The target is molybdenum cofactor guanylyltransferase from Gammaproteobacteria.

Target sequence: MAMVTGVILAGGEARRMGGSDKGFVTLLGRYMVEHVIERFHPQVSTLVISANRSQSRYRALGYEIVPDGVEDFSGPLAGMASAAGEAGTTWLATVPCDAPLLPLDLVARLLNAVDVEGRLAAVARVEGYRQPVFNLVSTTLAASLAEAVKSGECGVGRWLGRHQAVEVDFSDCTEHFANINTPGERDRIARRLEDG

Starting binder sequence: SREREEMIEHYKKVARRALERYKKEKDPELKEIAGFSIVRNLDWVSSQVDDPEARRLAEEARRAMGPLYERFLREWRRLAR

Computed backbone of the complex, before any changes:
């Protein structure tokens, strides 16, 4: 009985300052982040959103927020550290807010990998490339996350590598890791969501 | 199913929080986000089951939002086909 806190990573240093948060792009009458929640929430025990920007908008939707940074430390690693520090579960699982097709068995496959390999972390890999923000980590690593943030480490992938995260192959579902960057991608993803 | 029941409880909790925010929020944009969240999520729940708590939340939301509740509901149903 694995207890998992799900973290949607909605923060980040967007180059489009003043532009819309990708989590609030509408798709089929719902916000992008709402599509992610619909697919991610059934896979976890409890769910939080990590954001430093648009916090008021996420709270207005009805969601709990953890900050993705304190003072000069921000980004995905900081959001993971904040969530891990408050988690009452054994595991933390993260996904980005702009991947509305994320696999429905993502957390189950990552959990199986850490169990089989006896590891404290796992990360998705698609067609030879790690997907650092699709990960699972033991909350026993909360102190390591906090220290990495305080020391100025910025990279989730590097931190995962230091903990020898199991790389789990998801090349059987490459399209489930699609993000929206262009109008064509938005249309294709919308059609996939309509089909189920 | 178990997954449907979990999502029903989830959306009721989200709607409750959004309603609490709506009542105290002064910013028109944030009120609109909260209001539409309330309406979308409670309408989805009602499409799945006749849930007494969701019905009570909808009555409370109608009192708080006035005519905007029905306006948002019509907009949501038009989009949700």
């Amino acid at each position: 009985m694995a207890m998992v806190t799900g973290v949607i990573l909605a923060g980040g240093e967007a180059r489009r300052m003043g532009g819309s948060d990708k989590g609030f792009v509408t798709l089929l009458g719902r916000y992008m982040v709402e599509h992610v929640i619909e697919r991610f929430h059934p896979q976890v025990s409890t769910l939080v959103i990590s954001a430093n920007r648009s916090q008021s908008r996420y709270r207005a939707l009805g969601y709990e927020i953890v900050p993705d940074g304190v003072e000069d430390f921000s980004g995905p690693l900081a959001g993971m550290a904040s969530a891990a520090g408050e988690a009452g579960t054994t595991w933390l699982a993260t996904v980005p807010c702009d991947a509305p097709l994320l696999p429905l068995d993502l957390v189950a496959r990552l959990l199986n990998a850490v169990d089989v390999e006896g590891r404290l972390a796992a990360v998705a890999r698609v067609e030879g490339y790690r997907q650092p923000v699709f990960n699972l980590v033991s909350t026993t690593l909360a102190a390591s996350l906090a220290e990495a943030v305080k020391s100025g480490e910025c990279g989730v992938g590097r931190w995962l590598g230091r903990h020898q995260a199991v790389e789990v192959d998801f090349s059987d579902c490459t399209e489930h890791f699609a993000n929206i960057n262009t109008p064509g991608e938005r249309d294709r993803i919308a059609r996939r969501l309509e089909d189920g | 199913s178990r997954e449907r029941e979990e999502m029903i409880e989830h959306y009721k909790k989200v709607a409750r929080r959004a309603l609490e925010r709506y009542k105290k929020e002064k910013d028109p944009e944030l009120k609109e986000i909260a209001g539409f969240s309330i309406v979308r999520n409670l309408d989805w729940v009602s499409s799945q089951v006749d849930d007494p708590e969701a019905r009570r939340l909808a009555e409370e939301a109608r009192r708080a939002m006035g005519p905007l509740y029905e306006r948002f509901l019509r907009e949501w149903r038009r989009l949700a086909r």

All structures and outcomes here are computed predictions, and none is an experimental measurement.

Binder L30, in helix 2, rests against the target's S56, R57 and A60. What does L30E do to the starting design?

Prediction: Predicted affinity decreases sharply, and the model finds no reliable placement for the binder. Although glutamate could in principle pair with target R57, it probably brings a charge into a partly buried spot better served by leucine's hydrocarbon surface.

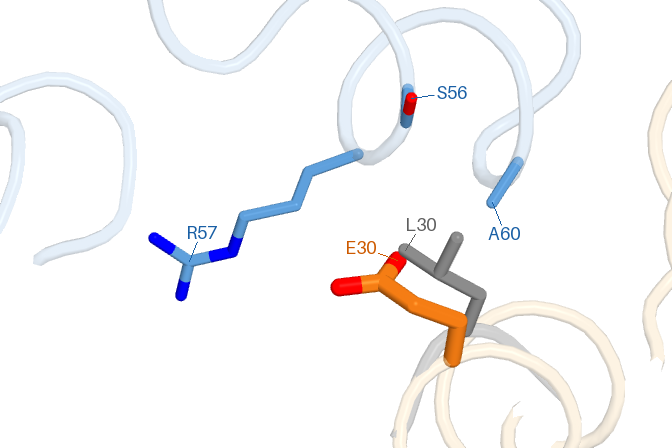
L30E laid onto the earlier pose, with the old side chain in gray, the new one in orange, and target S56, R57 and A60 in blue. These views use one predicted model apiece and draw its polar contacts as dashes; a bond that most other predictions lack is treated as absent in the text.

In binder helix 1, Y11 grazes target E38 and Y63, while V14 lies against target G62 and Y63. How does Y11H/V14F compare with the starting design?

Prediction: It comes out far behind, with no dependable binding pose. Phenylalanine may be too bulky for the place valine occupies, but the two mutations are not tested separately, so either could be responsible.

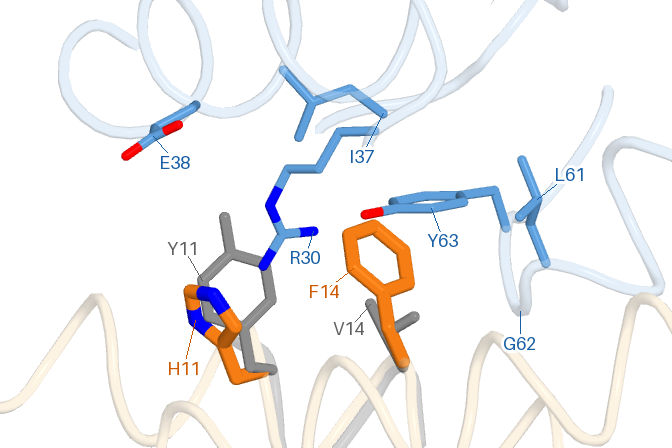
Y11H/V14F laid onto the earlier pose, with target R30, I37, E38, L61, G62 and Y63.

L30V shortens the binder leucine that touches target S56, R57 and A60. Which way does predicted affinity move?

Prediction: It decreases, and the starting design is kept. V30 reaches only target S56, while binder I33 gains a contact with target F24. Valine is still hydrophobic, but it seems too short to cover the patch that leucine spans.

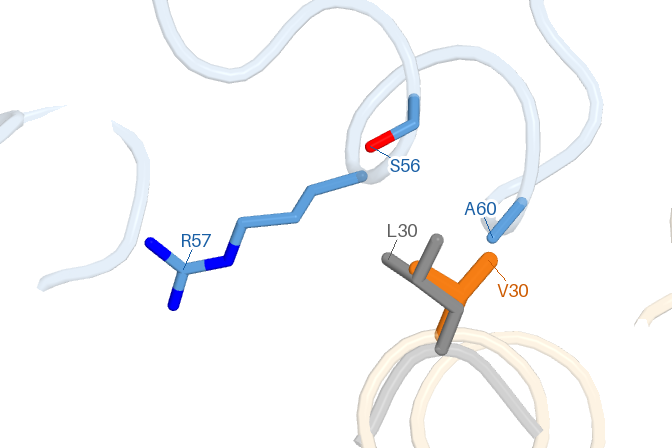
L30V with target S56, R57 and A60.

Binder A34, in helix 2, sits against target A60. How does the variant A34I fare?

Prediction: By the model, it is much less likely to bind than the starting design, and its position on the target is uncertain. Two facing alanines let helices approach closely, so a branched side chain probably wedges them apart.

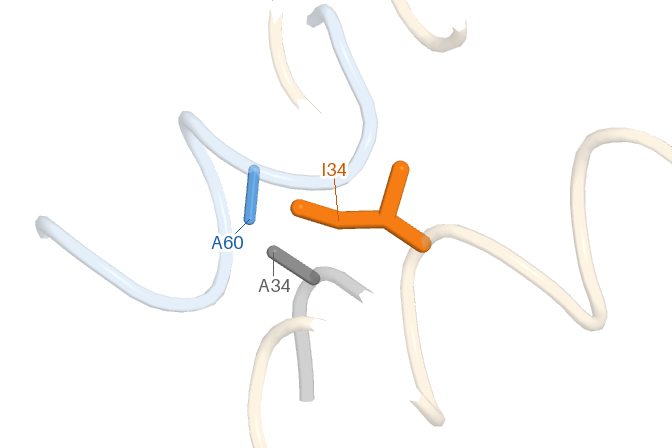
A34I with target A60.

Binder R17, in helix 1, touches target G62 and forms a salt bridge with target E64. Binder I33, in helix 2, nestles among target R57, A60 and L61. What follows from R17A/I33L?

Prediction: The variant comes out behind the starting design and has no trustworthy pose. Alanine cannot form the salt bridge, and leucine branches differently from isoleucine. The loss could reflect either change or both.

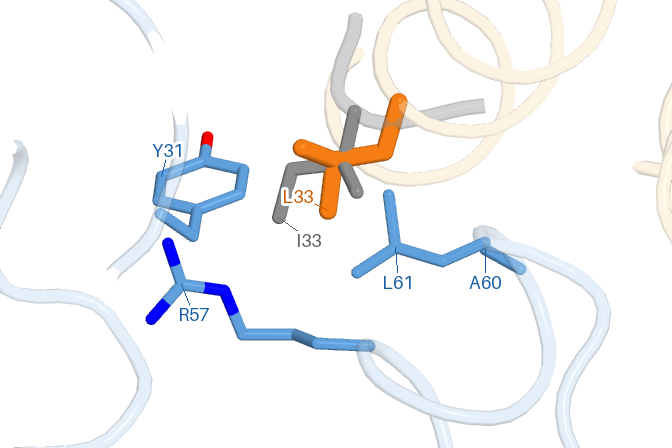
I33L with target Y31, R57, A60 and L61.

A34I/N41Y changes two residues of binder helix 2: the alanine against target A60 and an asparagine that only brushes target R30. How does this pair compare with the starting design?

Prediction: Predicted affinity falls steeply, and the model cannot place the binder with confidence. A34I causes a large drop alone, so crowding there is a sufficient explanation. N41Y does not rescue it, and its own effect remains unknown.

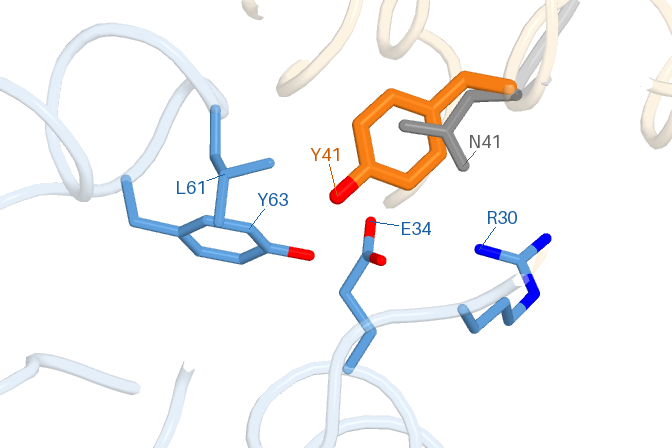
N41Y laid onto the earlier pose, with target R30, E34, L61 and Y63.

What happens when L30W puts an aromatic side chain where the binder's leucine meets target S56, R57 and A60?

Prediction: The variant falls far behind the starting design, without a convincing pose. Tryptophan's rigid rings are probably too large. Together with the glutamate and valine results, this suggests that the site selects for size as well as hydrophobicity.

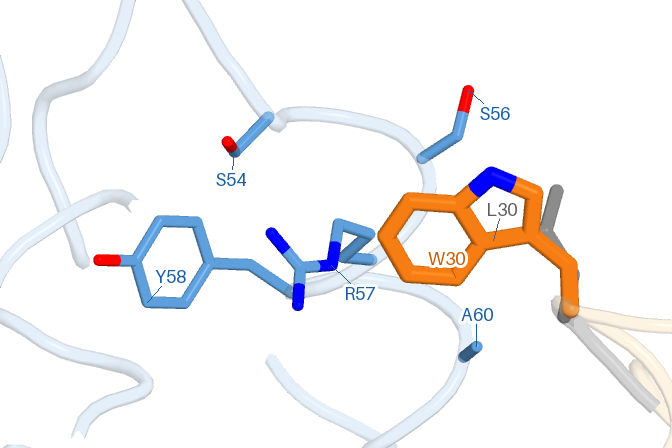
L30W laid onto the earlier pose, with target S54, S56, R57, Y58 and A60.

Binder E29, in helix 2, forms a salt bridge with target R57. What is the effect of E29S?

Prediction: Binding becomes much less likely in the model, and no reliable complex emerges. Serine is short and neutral, so it cannot replace the charge pair, which may help hold target R57 where binder L30 and I33 lean on it.

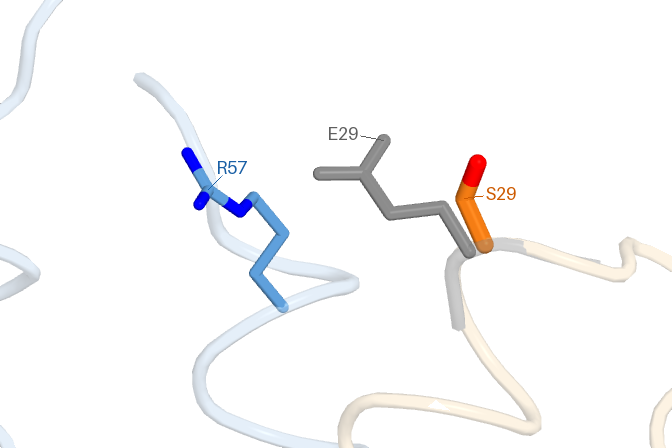
E29S with target R57.

R17P replaces the binder arginine that contacts target G62 and pairs with target E64. Where does this variant stand against the starting design?

Prediction: It comes out far behind, with its placement unresolved. Proline removes the positive charge and also lacks the backbone NH needed for helical hydrogen bonding, so distortion of binder helix 1 is a plausible cause.

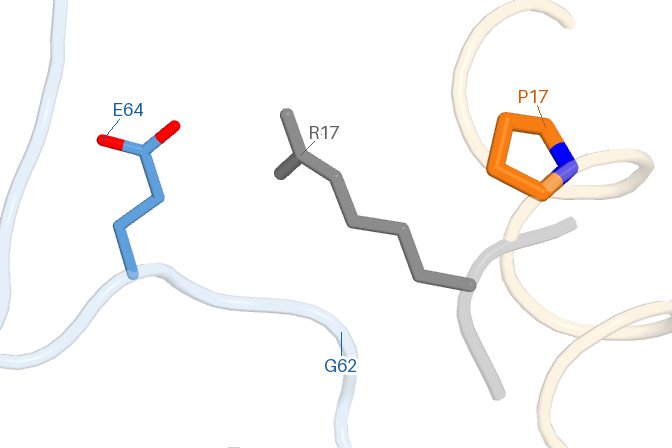
R17P with target G62 and E64.

A34V adds two methyl groups to the binder alanine facing target A60. How does the model respond?

Prediction: Predicted affinity decreases greatly, and the pose is again uncertain. Valine, like isoleucine, branches next to the backbone and favors a helix less than alanine does. Both results fit a tight contact with little spare room.

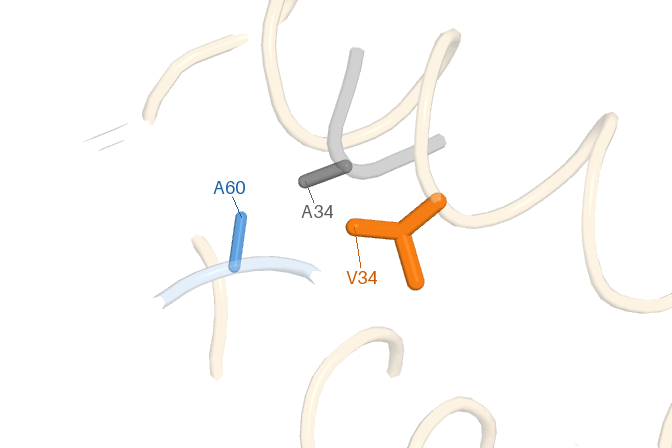
A34V with target A60.

R17Y/L30I alters the binder arginine beside target G62 and E64, along with the leucine on target S56, R57 and A60. What is the result?

Prediction: The model rates it much less likely to bind than the starting design and offers no firm pose. Tyrosine gives up the salt bridge, and isoleucine may fit the leucine site poorly, but their contributions cannot be separated.

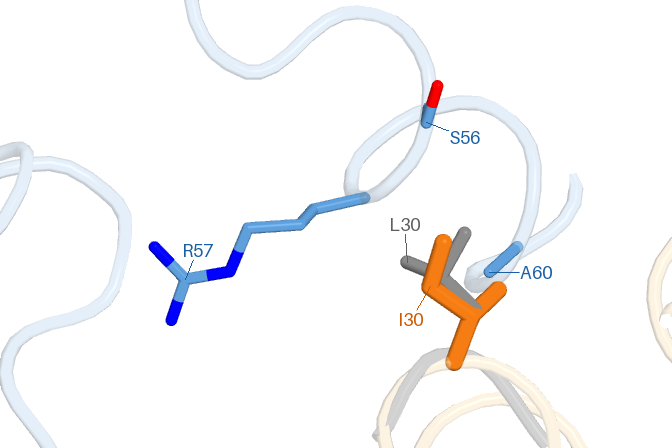
L30I laid onto the earlier pose, with target S56, R57 and A60.

Binder S37, in helix 2, touches target L61 and hydrogen bonds to its backbone. What does S37N do?

Prediction: Predicted affinity drops heavily, leaving no credible pose, and the starting design remains the best design so far. Asparagine can also form hydrogen bonds, but its larger amide probably cannot fit where serine's hydroxyl meets the backbone.

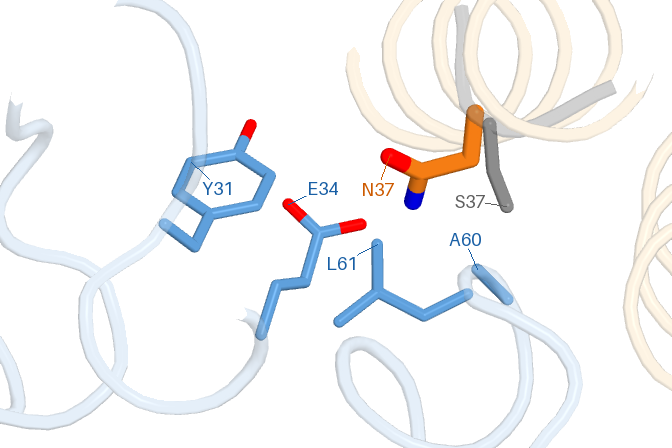
S37N laid onto the earlier pose, with target Y31, E34, A60 and L61.

Binder R21, in helix 1, lies against target R59 and A60. How does R21Y fare?

Prediction: Predicted affinity increases, and this variant becomes the best design so far. Y21 touches the same target residues, so the contacts alone do not explain the gain. Tyrosine may offer a broader packing surface while removing a positive charge next to target R59.

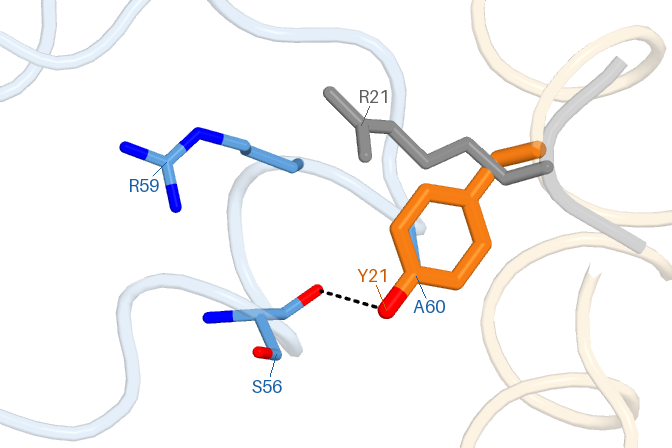
R21Y with target S56, R59 and A60.

With R21Y in place, binder H10 in helix 1 rests on target H41 and Y63, while binder V49, in a loop, makes no lasting target contact. What does adding H10K/V49A do?

Prediction: The variant comes out far ahead, and both mutations are carried forward. K10 lies against target H41 and hydrogen bonds to the backbone of target H41 and V44, while binder M7 loses its contact with target H41. Lysine's reach to those backbone carbonyls is a plausible reason for the gain, but V49A could act through the binder's fold, and neither mutation is tested alone.

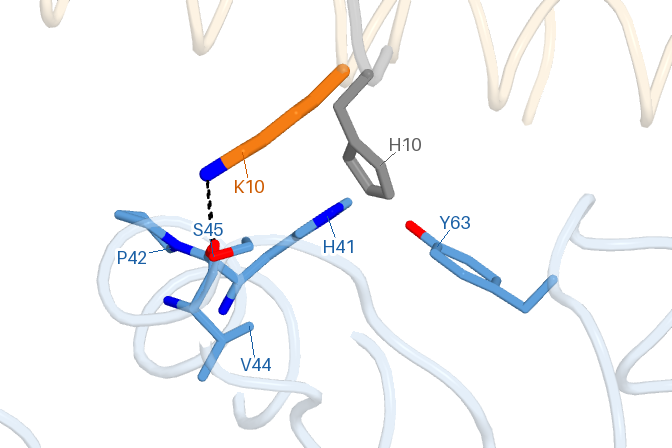
H10K with target H41, P42, V44, S45 and Y63.

Binder A64, in helix 3, has no persistent contact with the target. How does A64E affect the best design so far?

Prediction: Predicted affinity is essentially unchanged, and the mutation is not kept. The glutamate also makes no steady contact, so its charge probably has little bearing on the interface.

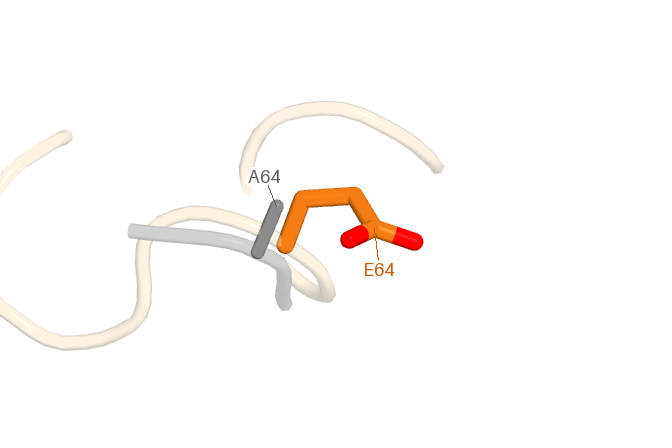
A64E, with no target residue close enough to be drawn.

Binder K10 touches target H41 and hydrogen bonds to the backbone of target H41 and V44. What happens with K10N?

Prediction: By the model, the variant is more likely to bind, and N10 is retained. The pose shifts, with N10 hydrogen bonding to target H41 and the backbone of target L47 while resting against target T46. Binder E6, M7 and Y11 gain contacts with target M3, S45 and H41, respectively, and binder L79 loses its contact with target G29. An amide can both donate and accept hydrogen bonds, and its shorter reach may let helix 1 settle more closely against the target.

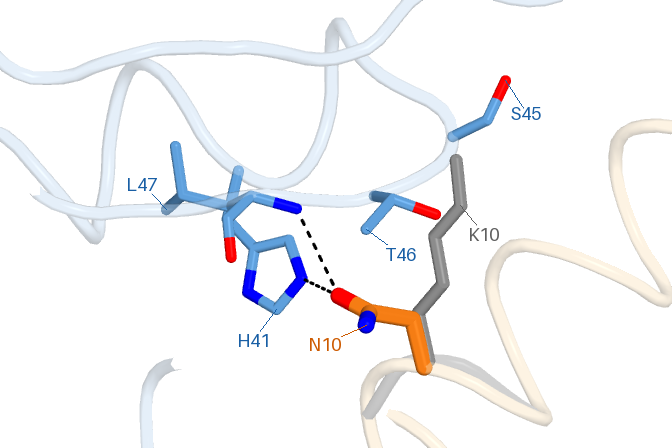
K10N with the old binder laid onto the new pose, showing target H41, S45, T46 and L47.

The best design overall carries H10N/R21Y/V49A. It comes out far ahead of the starting design in the prediction, and its interface is modelled with confidence.

Final binder sequence: SREREEMIENYKKVARRALEYYKKEKDPELKEIAGFSIVRNLDWVSSQADDPEARRLAEEARRAMGPLYERFLREWRRLAR

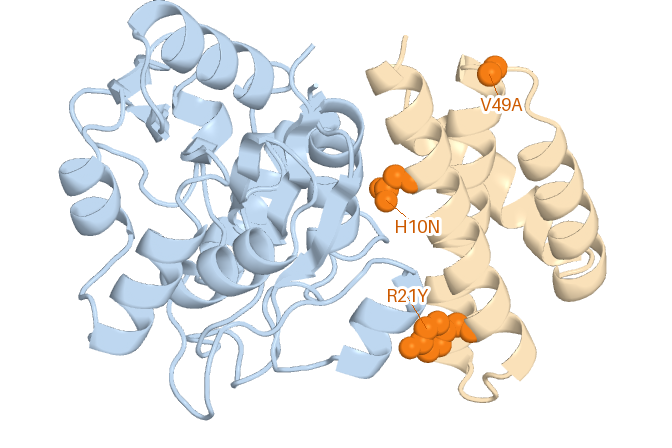
The whole final complex, with the target in pale blue, the binder in pale orange, and side chains that differ from the start as orange spheres.

The predictions favor a binder whose helix 2 fits closely against the target stretch from S56 to L61. On the binder, this calls for glutamate at 29 to pair with target R57, leucine at 30, alanine at 34 opposite target A60, and serine at 37 to reach the backbone of target L61. Binder I33 supplies hydrophobic contact in the middle of this patch, although it is never changed alone.

In binder helix 1, the predictions favor tyrosine over arginine at 21, beside target R59 and A60. At 10 they favor a side chain that hydrogen bonds to the target backbone, with asparagine the best of those tried. Binder V14 and R17 cover target G62, though the salt bridge from R17 to target E64 is absent in the final model. Around target R30, binder E32 and E75 provide opposite charges and binder F36 and L79 provide packing, none of which is tested by mutation.

The changes to avoid, according to the model, are branched side chains at binder position 34, asparagine at 37, loss of the acid at 29, an acidic, shorter or much bulkier residue at 30, and proline at 17.